Engineer: How does a binder grip a surface where charged and polar groups, which cost energy to strip of water, lie among small nonpolar patches? That is the problem at this site on lipid A biosynthesis lauroyl acyltransferase from Xanthomonadaceae.

The target is: MLAPISKVAGAVYWSVSAESRQIILDNLSLCFPELSERARVDMGRASLAQAVLGYLEKGRWWFGDASTQPCVVDGLEHLQQLTSAGRGVLLLGFHFSDMETAVQLLNERIPLCAMYMRRPNPLVDAASRRSRGRRQLTMIERSDVRGVLSALRDGAVMWFAPDQEYRDRNQVPAPFFGMVLNTLSSATRLVKLSGAAVVAFTHHRERDGCRISLSPPLEGFGEDPAADAMRVNRILEEAIRRNPSAYFWINRRLRGHSVAAQA

The starting nanobody is: EVQLVESGGGVVQPGGSLRLSCAASGFTLRDFMNYWYRQAAGIERELIASILRKGTTFYVDSVKGRFTISRDNSENTMYLQMNSLRAEDTGLYYCAALGSVPGEPPATLYWGQGTLVTVSS

Backbone model:
């Protein structure tokens, strides 16, 4: 359906956008130095095709038809038990190409809140908020700390994706793919102040739908920002290694002078 | 048995007001997170307002400032006050509640049958 179109459009995009190609290849060379150059190029091409598919799926969710996809949710009971106890949940999500689909399909089971940062383009920002709100997703600005804490204390399930480049002062160094990377530490404070549980939210496409995985509550989260950041990066790293072409590699999180790799 | 029954729908002119009610039975409404959804013809249901267990409320941009969600715990009833109604507010309005009852899976989303709101001149 969308997959053949995305393969063609992805190949065109790879051919015409030197900037996106370079960003992807730079990131893959940092995360997968053990792969040959040809293997990284093949992975990069596949990842761009999946990124295009992700954009098309966003368009479908934002402006088109509602969900008709099958969805298997492994570990839904973990989320259900926390919600039943009245406990807020911070859902750790990551920018994989199927993110919009996974979030919307989970939201059909248990209504979610999502923490977002206002986009510089006001048209894109407004479209994103309107579309996600229309589809049962409550949007809260990340800067509205009182609103975020109030929702979490009141039992909300809050989606949060910490894996992009942010100009946030609350960052700590943490390992990621053999590097040391400044990593958001704000989740620790949110959890400590709200009493929320933390659940890892990962997902992937299957031939006939989507598969979502929800972890048991992460024990001990909320005490040590450095330990929490390390744990977030490890979860992301494991998810990427299972399906590296699905990750959205067109990002600048690793750009510039990466922190020194540990011995 | 868990039941949600909406009422208060009807025909109203643009700029008018309506108050929808959602009476709950078989569970205590304040122990659940409560929602209003609407569905226009040919479109999927959309969430428009939420009230969480301790009274925190959320609204989508299209209704913010015009609609107010509230709950009367003594009557086990949730309300949606709709002011300044517009033609695009026309649709079927559902209440929903998320929570747990004995003998059912935990954190289940329960739905009402819907009440029709028509905004026309």
């Amino acid at each position: 359906m969308l997959a053949p179109i995305s393969k063609v459009a992805g190949a065109v995009y790879w051919s015409v956008s030197a900037e996106s190609r370079q960003i992807i290849l730079d990131n893959l060379s940092l995360c997968f130095p053990e792969l040959s150059e040809r293997a990284r190029v093949d992975m990069g091409r596949a990842s761009l095709a999946q990124a295009v598919l992700g954009y098309l799926e966003k368009g479908r969710w934002w402006f088109g038809d509602a969900s008709t996809q099958p969805c298997v949710v492994d570990g839904l009971e973990h989320l259900q038990q926390l919600t039943s106890a009245g406990r807020g949940v911070l859902l750790l999500g990551f920018h994989f190409s199927d993110m919009e689909t996974a979030v919307q399909l989970l939201n059909e089971r248990i209504p979610l809140c999502a923490m977002y940062m206002r986009r510089p383009n006001p048209l894109v920002d407004a479209a994103s908020r309107r579309s996600r709100g229309r589809r049962q997703l409550t949007m809260i600005e990340r800067s509205d700390v009182r609103g975020v804490l109030s929702a979490l204390r009141d039992g909300a399930v809050m989606w949060f994706a910490p894996d992009q480049e942010y100009r946030d002062r609350n960052q700590v160094p943490a390992p990621f793919f053999g590097m040391v990377l400044n990593t958001l530490s704000s989740a620790t404070r949110l959890v400590k102040l709200s009493g929320a549980a933390v659940v890892a939210f990962t997902h992937h496409r299957e031939r006939d739908g989507c598969r979502i995985s929800l972890s048991p509550p992460l024990e001990g989260f909320g005490e040590d920002p450095a330990a929490d950041a390390m744990r977030v990066n490890r979860i992301l790293e494991e998810a990427i290694r299972r399906n590296p072409s699905a990750y959205f590699w067109i990002n600048r999180r690793l750009r510039g002078h990466s922190v020194a790799a540990q011995a | 048995e868990v039941q949600l029954v909406e009422s208060g729908g009807g025909v109203v002119q643009p700029g008018g007001s309506l108050r929808l009610s959602c009476a709950a039975s078989g569970f205590t409404l304040r122990d659940f997170m409560n929602y209003w959804y609407r569905q226009a013809a040919g479109i999927e249901r959309e969430l428009i307002a939420s009230i969480l267990r301790k009274g925190t409320t959320f609204y989508v941009d299209s209704v913010k400032g015009r609609f107010t969600i509230s709950r009367d715990n003594s009557e086990n009833t949730m309300y949606l006050q709709m002011n300044s109604l517009r033609a695009e507010d026309t649709g079927l309005y559902y209440c929903a509640a998320l929570g747990s009852v004995p003998g059912e899976p935990p954190a289940t989303l329960y739905w009402g049958q819907g009440t029709l709101v028509t905004v026309s001149s």

Analyst: Every structure and binding effect we discuss is computed, not measured. Numbering runs sequentially along each chain, with no antibody scheme. Each candidate carries one swap in the binder and is compared with the reference, the best design so far.

Engineer: How does S100G change affinity for the target?

Analyst: It probably lowers it, according to the prediction. Ser100 in CDR3 hydrogen-bonds to target Ser84, while glycine makes no lasting contact. The missing hydroxyl is the likely cost.

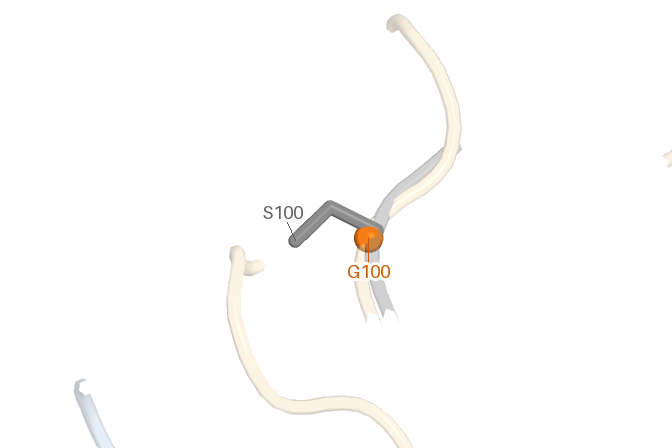
S100G with the old binder overlaid on the new pose, old side chain gray and new orange; target residues, blue in close-ups, are too distant to appear here. Here and below, any dashes link polar atoms that lie close in one sampled model; the text counts only contacts that most of the models share.

Engineer: Is K54E an upgrade or a downgrade?

Analyst: A predicted downgrade. Lys54 in CDR2 rests against target Asp154 and hydrogen-bonds to it through the backbone. The glutamate variant cannot be placed reliably, perhaps because the two negative charges repel.

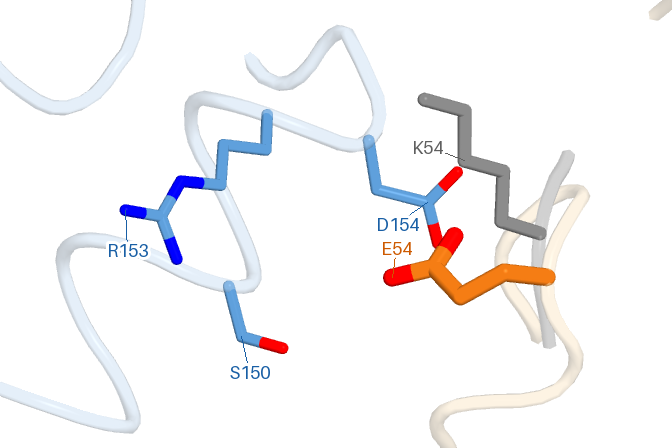
K54E overlaid on the earlier pose, with target Ser150, Arg153 and Asp154.

Engineer: Is the binder improved by T56F?

Analyst: It appears not; predicted binding worsens sharply. Thr56 in CDR2 hydrogen-bonds to target Asp154 through both backbone and side chain. Phenylalanine gives no dependable pose, plausibly because it removes the hydroxyl and crowds a polar spot.

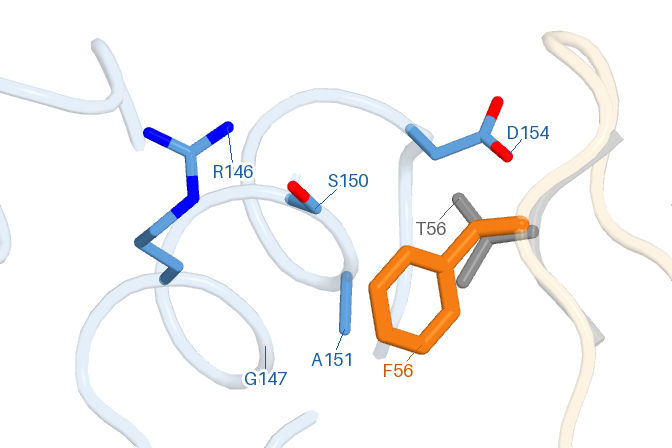
T56F with target Arg146, Gly147, Ser150, Ala151 and Asp154.

Engineer: With F58L, would the binder hold on more firmly?

Analyst: Yes, much more firmly in the model, and this becomes the reference. Phe58 in CDR2 lies against target Thr138, Ile140 and Ala151; leucine keeps the first two and trades Ala151 for Cys113. Binder Glu46, Leu52 and Thr56 also gain contact with target Gln136, Ala156 and Ala151, respectively. The smaller hydrophobic side chain may let the whole face settle closer.

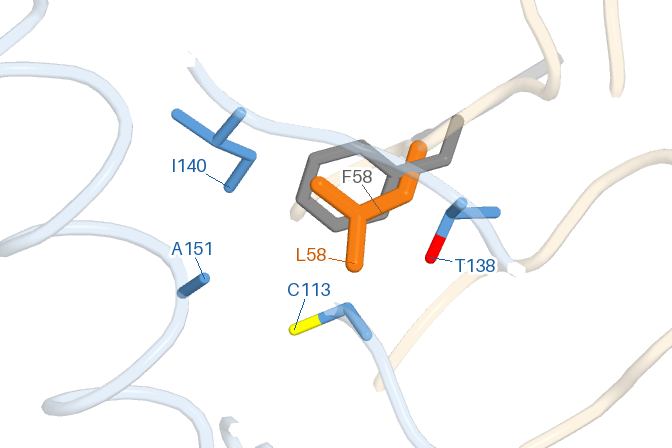
F58L with target Cys113, Thr138, Ile140 and Ala151.

Engineer: Does P106L improve, impair or maintain binding?

Analyst: It is expected to improve it, so the reference now carries F58L+P106L. Pro106 in CDR3 has limited contact with target Gln80 and Ser84, whereas leucine lies along Glu77, Gln80 and Gln81 on that helix. Those polar residues have nonpolar stems, which leucine probably covers. Elsewhere the binder gains packing, though its Arg53 loses a backbone hydrogen bond to target Asp154.

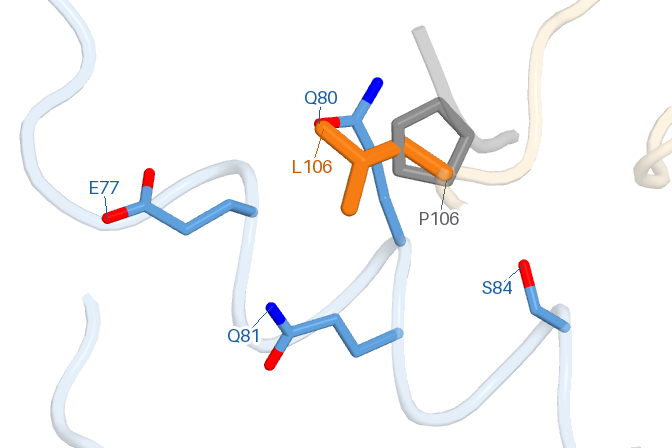
P106L with target Glu77, Gln80, Gln81 and Ser84.

Engineer: What does L52N do to affinity?

Analyst: Predicted affinity falls steeply. Leu52 in CDR2 nestles among target Ala151, Asp154 and Ala156, and asparagine yields no trustworthy pose. An amide presumably pays to shed water and gets little back from alanine methyl groups.

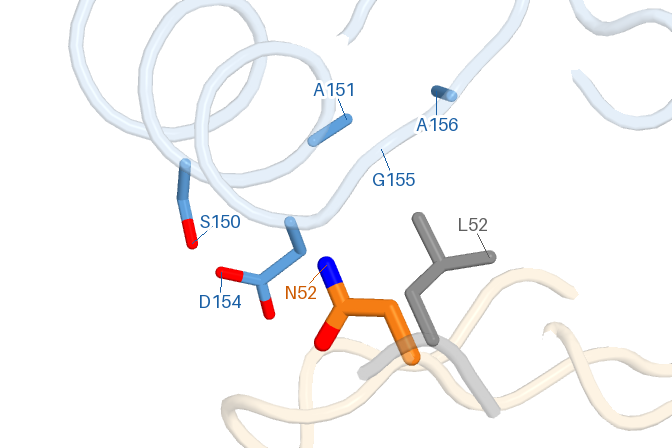
L52N overlaid on the earlier pose, with target residues including Ala151, Asp154 and Ala156.

Engineer: Is M33N a step up or down?

Analyst: Neither; the predicted move is sideways, so methionine stays. Met33 in CDR1 touches target Gly155, and asparagine hydrogen-bonds to that residue's backbone instead. Binder Lys54 meanwhile loses its backbone bond to target Asp154, so gains and losses may cancel.

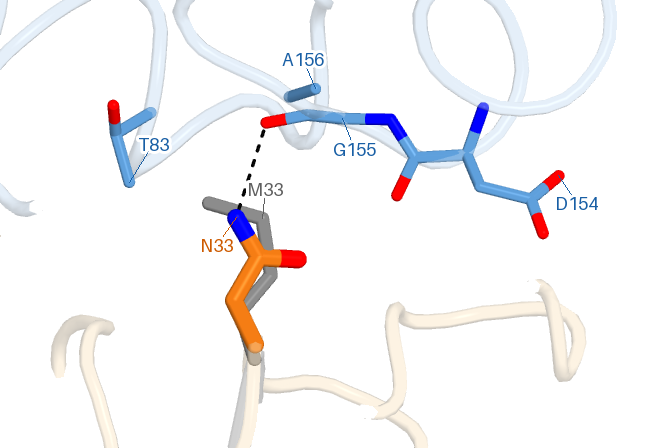
M33N with target Thr83, Asp154, Gly155 and Ala156.

Engineer: Does A107L make a better binder?

Analyst: Apparently not; modelled binding worsens. Ala107 in CDR3 touches target Gln80 and Thr83 while its backbone hydrogen-bonds to target Gln80 and Ser84. Leucine touches all three but loses those bonds, and some CDR2 contacts go too. Its bulk may push the loop's backbone off the helix.

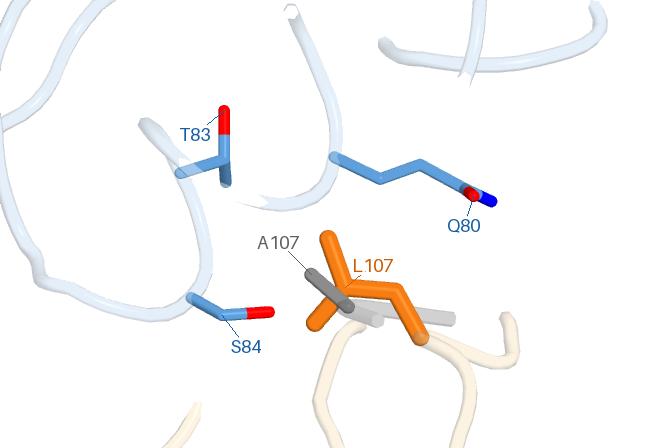
A107L with target Gln80, Thr83 and Ser84.

Engineer: Would A107S give a firmer hold?

Analyst: No, the predicted hold is about the same, and alanine stays. Serine keeps the backbone bonds to target Gln80, loses the one to Ser84, and adds hydroxyl bonds to target Thr83 and the Gln80 backbone. Smallness seems to matter more here than extra hydrogen bonds.

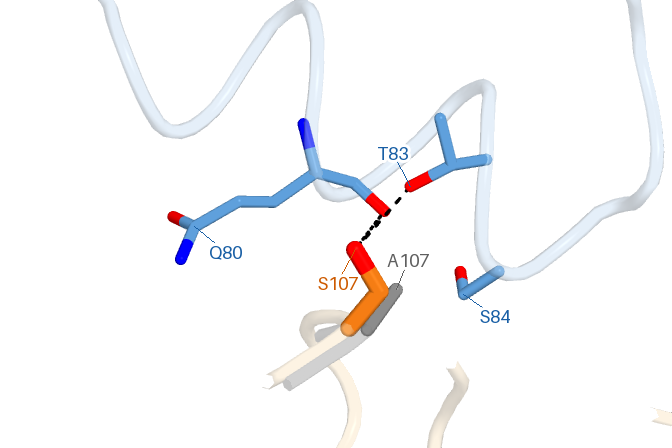
A107S with target Gln80, Thr83 and Ser84.

Engineer: Estimate whether L98F improves, impairs or maintains binding.

Analyst: It is predicted to maintain it, leaving the reference unchanged. Leu98 in CDR3 meets target Thr83 and Ile110. Phenylalanine keeps both and also reaches Pro111, with no evident benefit.

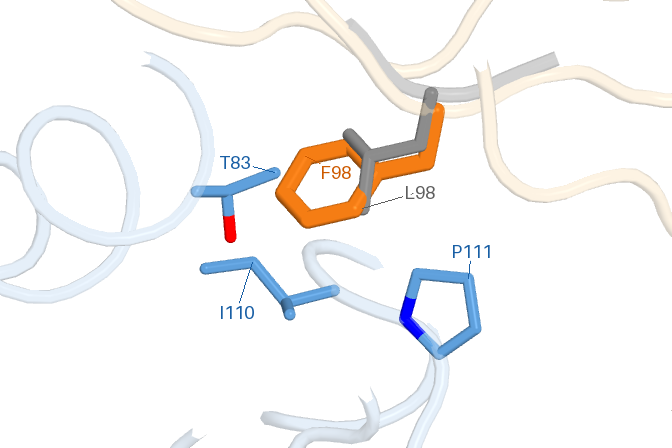
L98F with target Thr83, Ile110 and Pro111.

Engineer: How does L52H affect affinity?

Analyst: Computed affinity drops greatly. Where leucine fits against target Ala151, Asp154 and Ala156, histidine leaves the binder's placement uncertain. A flat, polar ring is probably a poor match for this small, partly nonpolar patch.

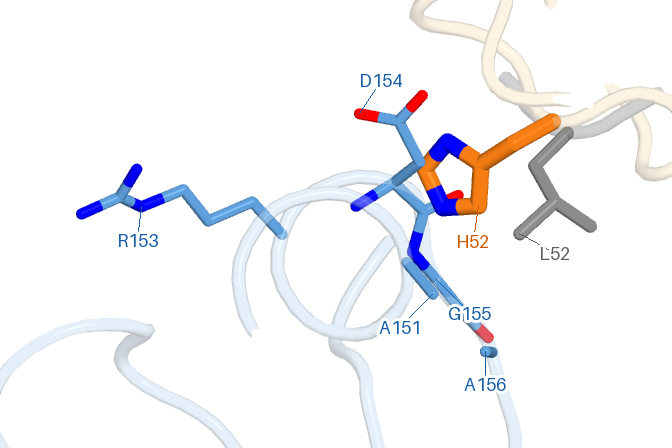
L52H overlaid on the earlier pose, with target residues including Ala151, Asp154 and Ala156.

Engineer: Is L52Q an upgrade or a downgrade?

Analyst: A large predicted downgrade. Glutamine is longer and more flexible than asparagine, yet it too gives no reliable pose. All three replacements are polar, suggesting that leucine's hydrophobic contact with the target alanines is what matters.

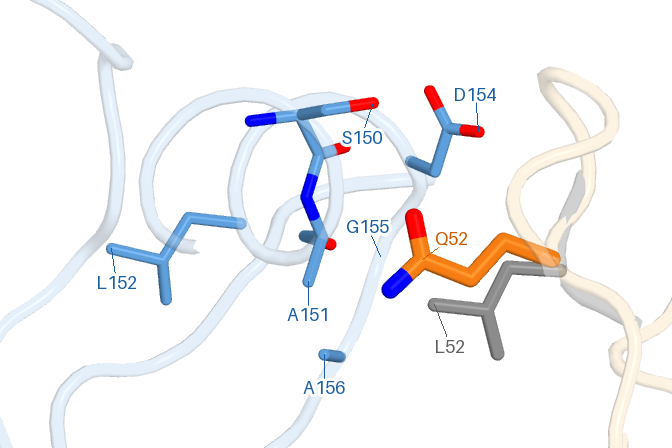
L52Q overlaid on the earlier pose, with target residues including Ala151, Asp154 and Ala156.

Engineer: Is the binder improved by L98V?

Analyst: It appears not; predicted binding hardly changes, and leucine stays. Valine gives up target Thr83 and Ile110 for Pro111. This position seems to accept hydrophobic side chains of several sizes.

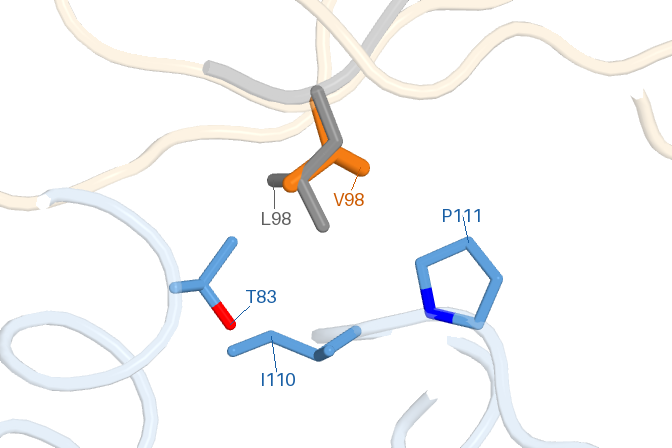
L98V with target Thr83, Ile110 and Pro111.

Engineer: Would P105Y tighten the grip?

Analyst: No, the modelled grip is much as before, so proline remains. The Pro105 backbone in CDR3 hydrogen-bonds to target Ser84, while tyrosine only grazes Gln80, Gln81 and Ser84. Binder Ala107 also loses its bond to Ser84, but a new salt bridge from binder Asp61 to target Arg132 may compensate.

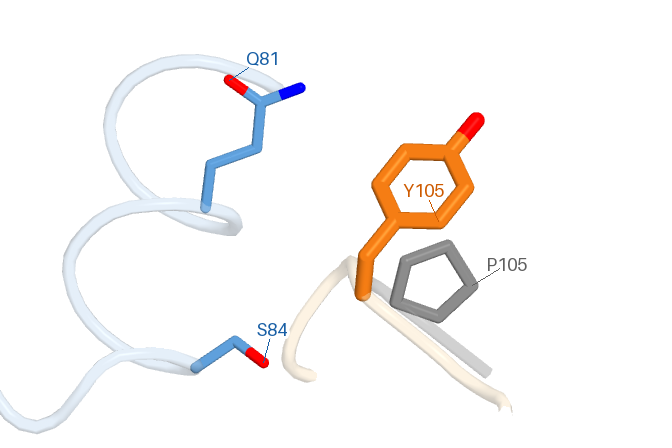
P105Y with target Gln81 and Ser84.

Engineer: Does R53S help, harm or preserve binding?

Analyst: It is expected to preserve it, and the reference stands. Arg53 in CDR2 touches target Gly86 and hydrogen-bonds to the backbones of target Thr83 and Asp154; serine merely brushes Asp154. Binder Glu46 picks up target Arg135, but the contacts do not clearly explain why the loss costs so little.

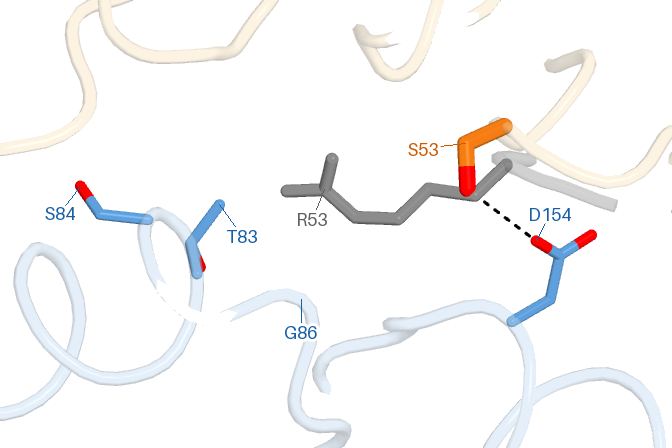
R53S with target Thr83, Ser84, Gly86 and Asp154.

Engineer: How does L106V change affinity?

Analyst: It lowers predicted affinity. Valine keeps target Gln80 and Gln81 but misses Glu77, and binder Arg53 and Ala107 each lose a backbone hydrogen bond. Like proline, it seems to lack leucine's reach.

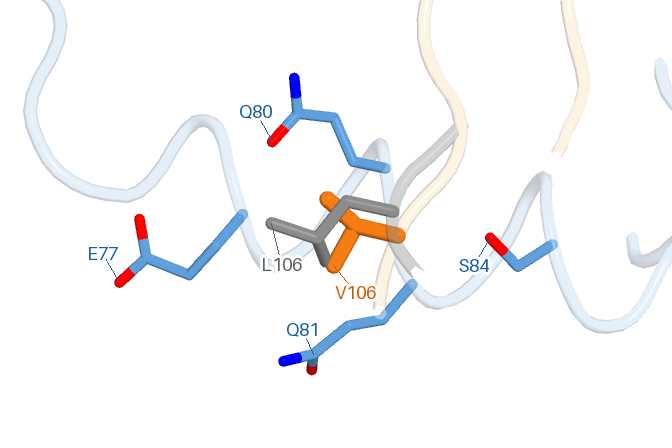
L106V with target Glu77, Gln80, Gln81 and Ser84.

Engineer: Which candidate is best overall?

Analyst: F58L+P106L, which has a confidently modelled interface and is predicted to bind far better than the start.

Its sequence is: EVQLVESGGGVVQPGGSLRLSCAASGFTLRDFMNYWYRQAAGIERELIASILRKGTTLYVDSVKGRFTISRDNSENTMYLQMNSLRAEDTGLYYCAALGSVPGEPLATLYWGQGTLVTVSS

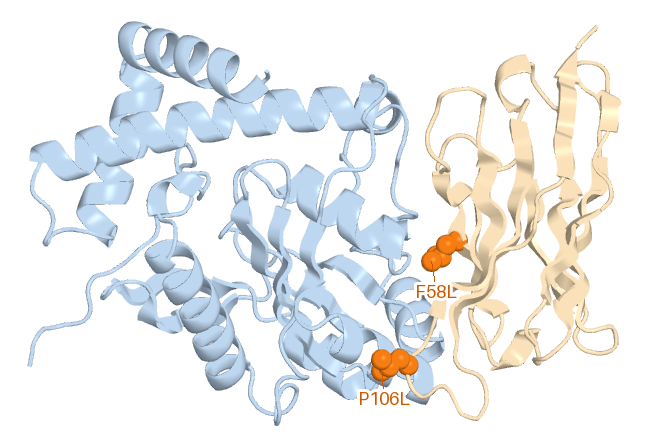
The whole final complex, target pale blue and binder pale orange, with the F58L+P106L side chains as orange spheres.

Engineer: What does this target want from a binder?

Analyst: In CDR2, the predictions favor Leu52 against target Ala151 and Ala156, and Leu58 against target Cys113, Thr138 and Ile140. Between these leucines, the backbone of binder residues 53 to 56 and the Thr56 hydroxyl hold target Asp154. In CDR3, they favor Leu106 reaching along the target helix from Glu77 to Gln81, a small residue at 107 that permits backbone bonding, and Ser100 paired with target Ser84.

Binder positions 33, 53, 98 and 105 tolerate the swaps tried, without gain. The predictions argue against polar residues at 52, glutamate at 54, phenylalanine at 56 or 58, glycine at 100, shorter side chains at 106 and bulk at 107.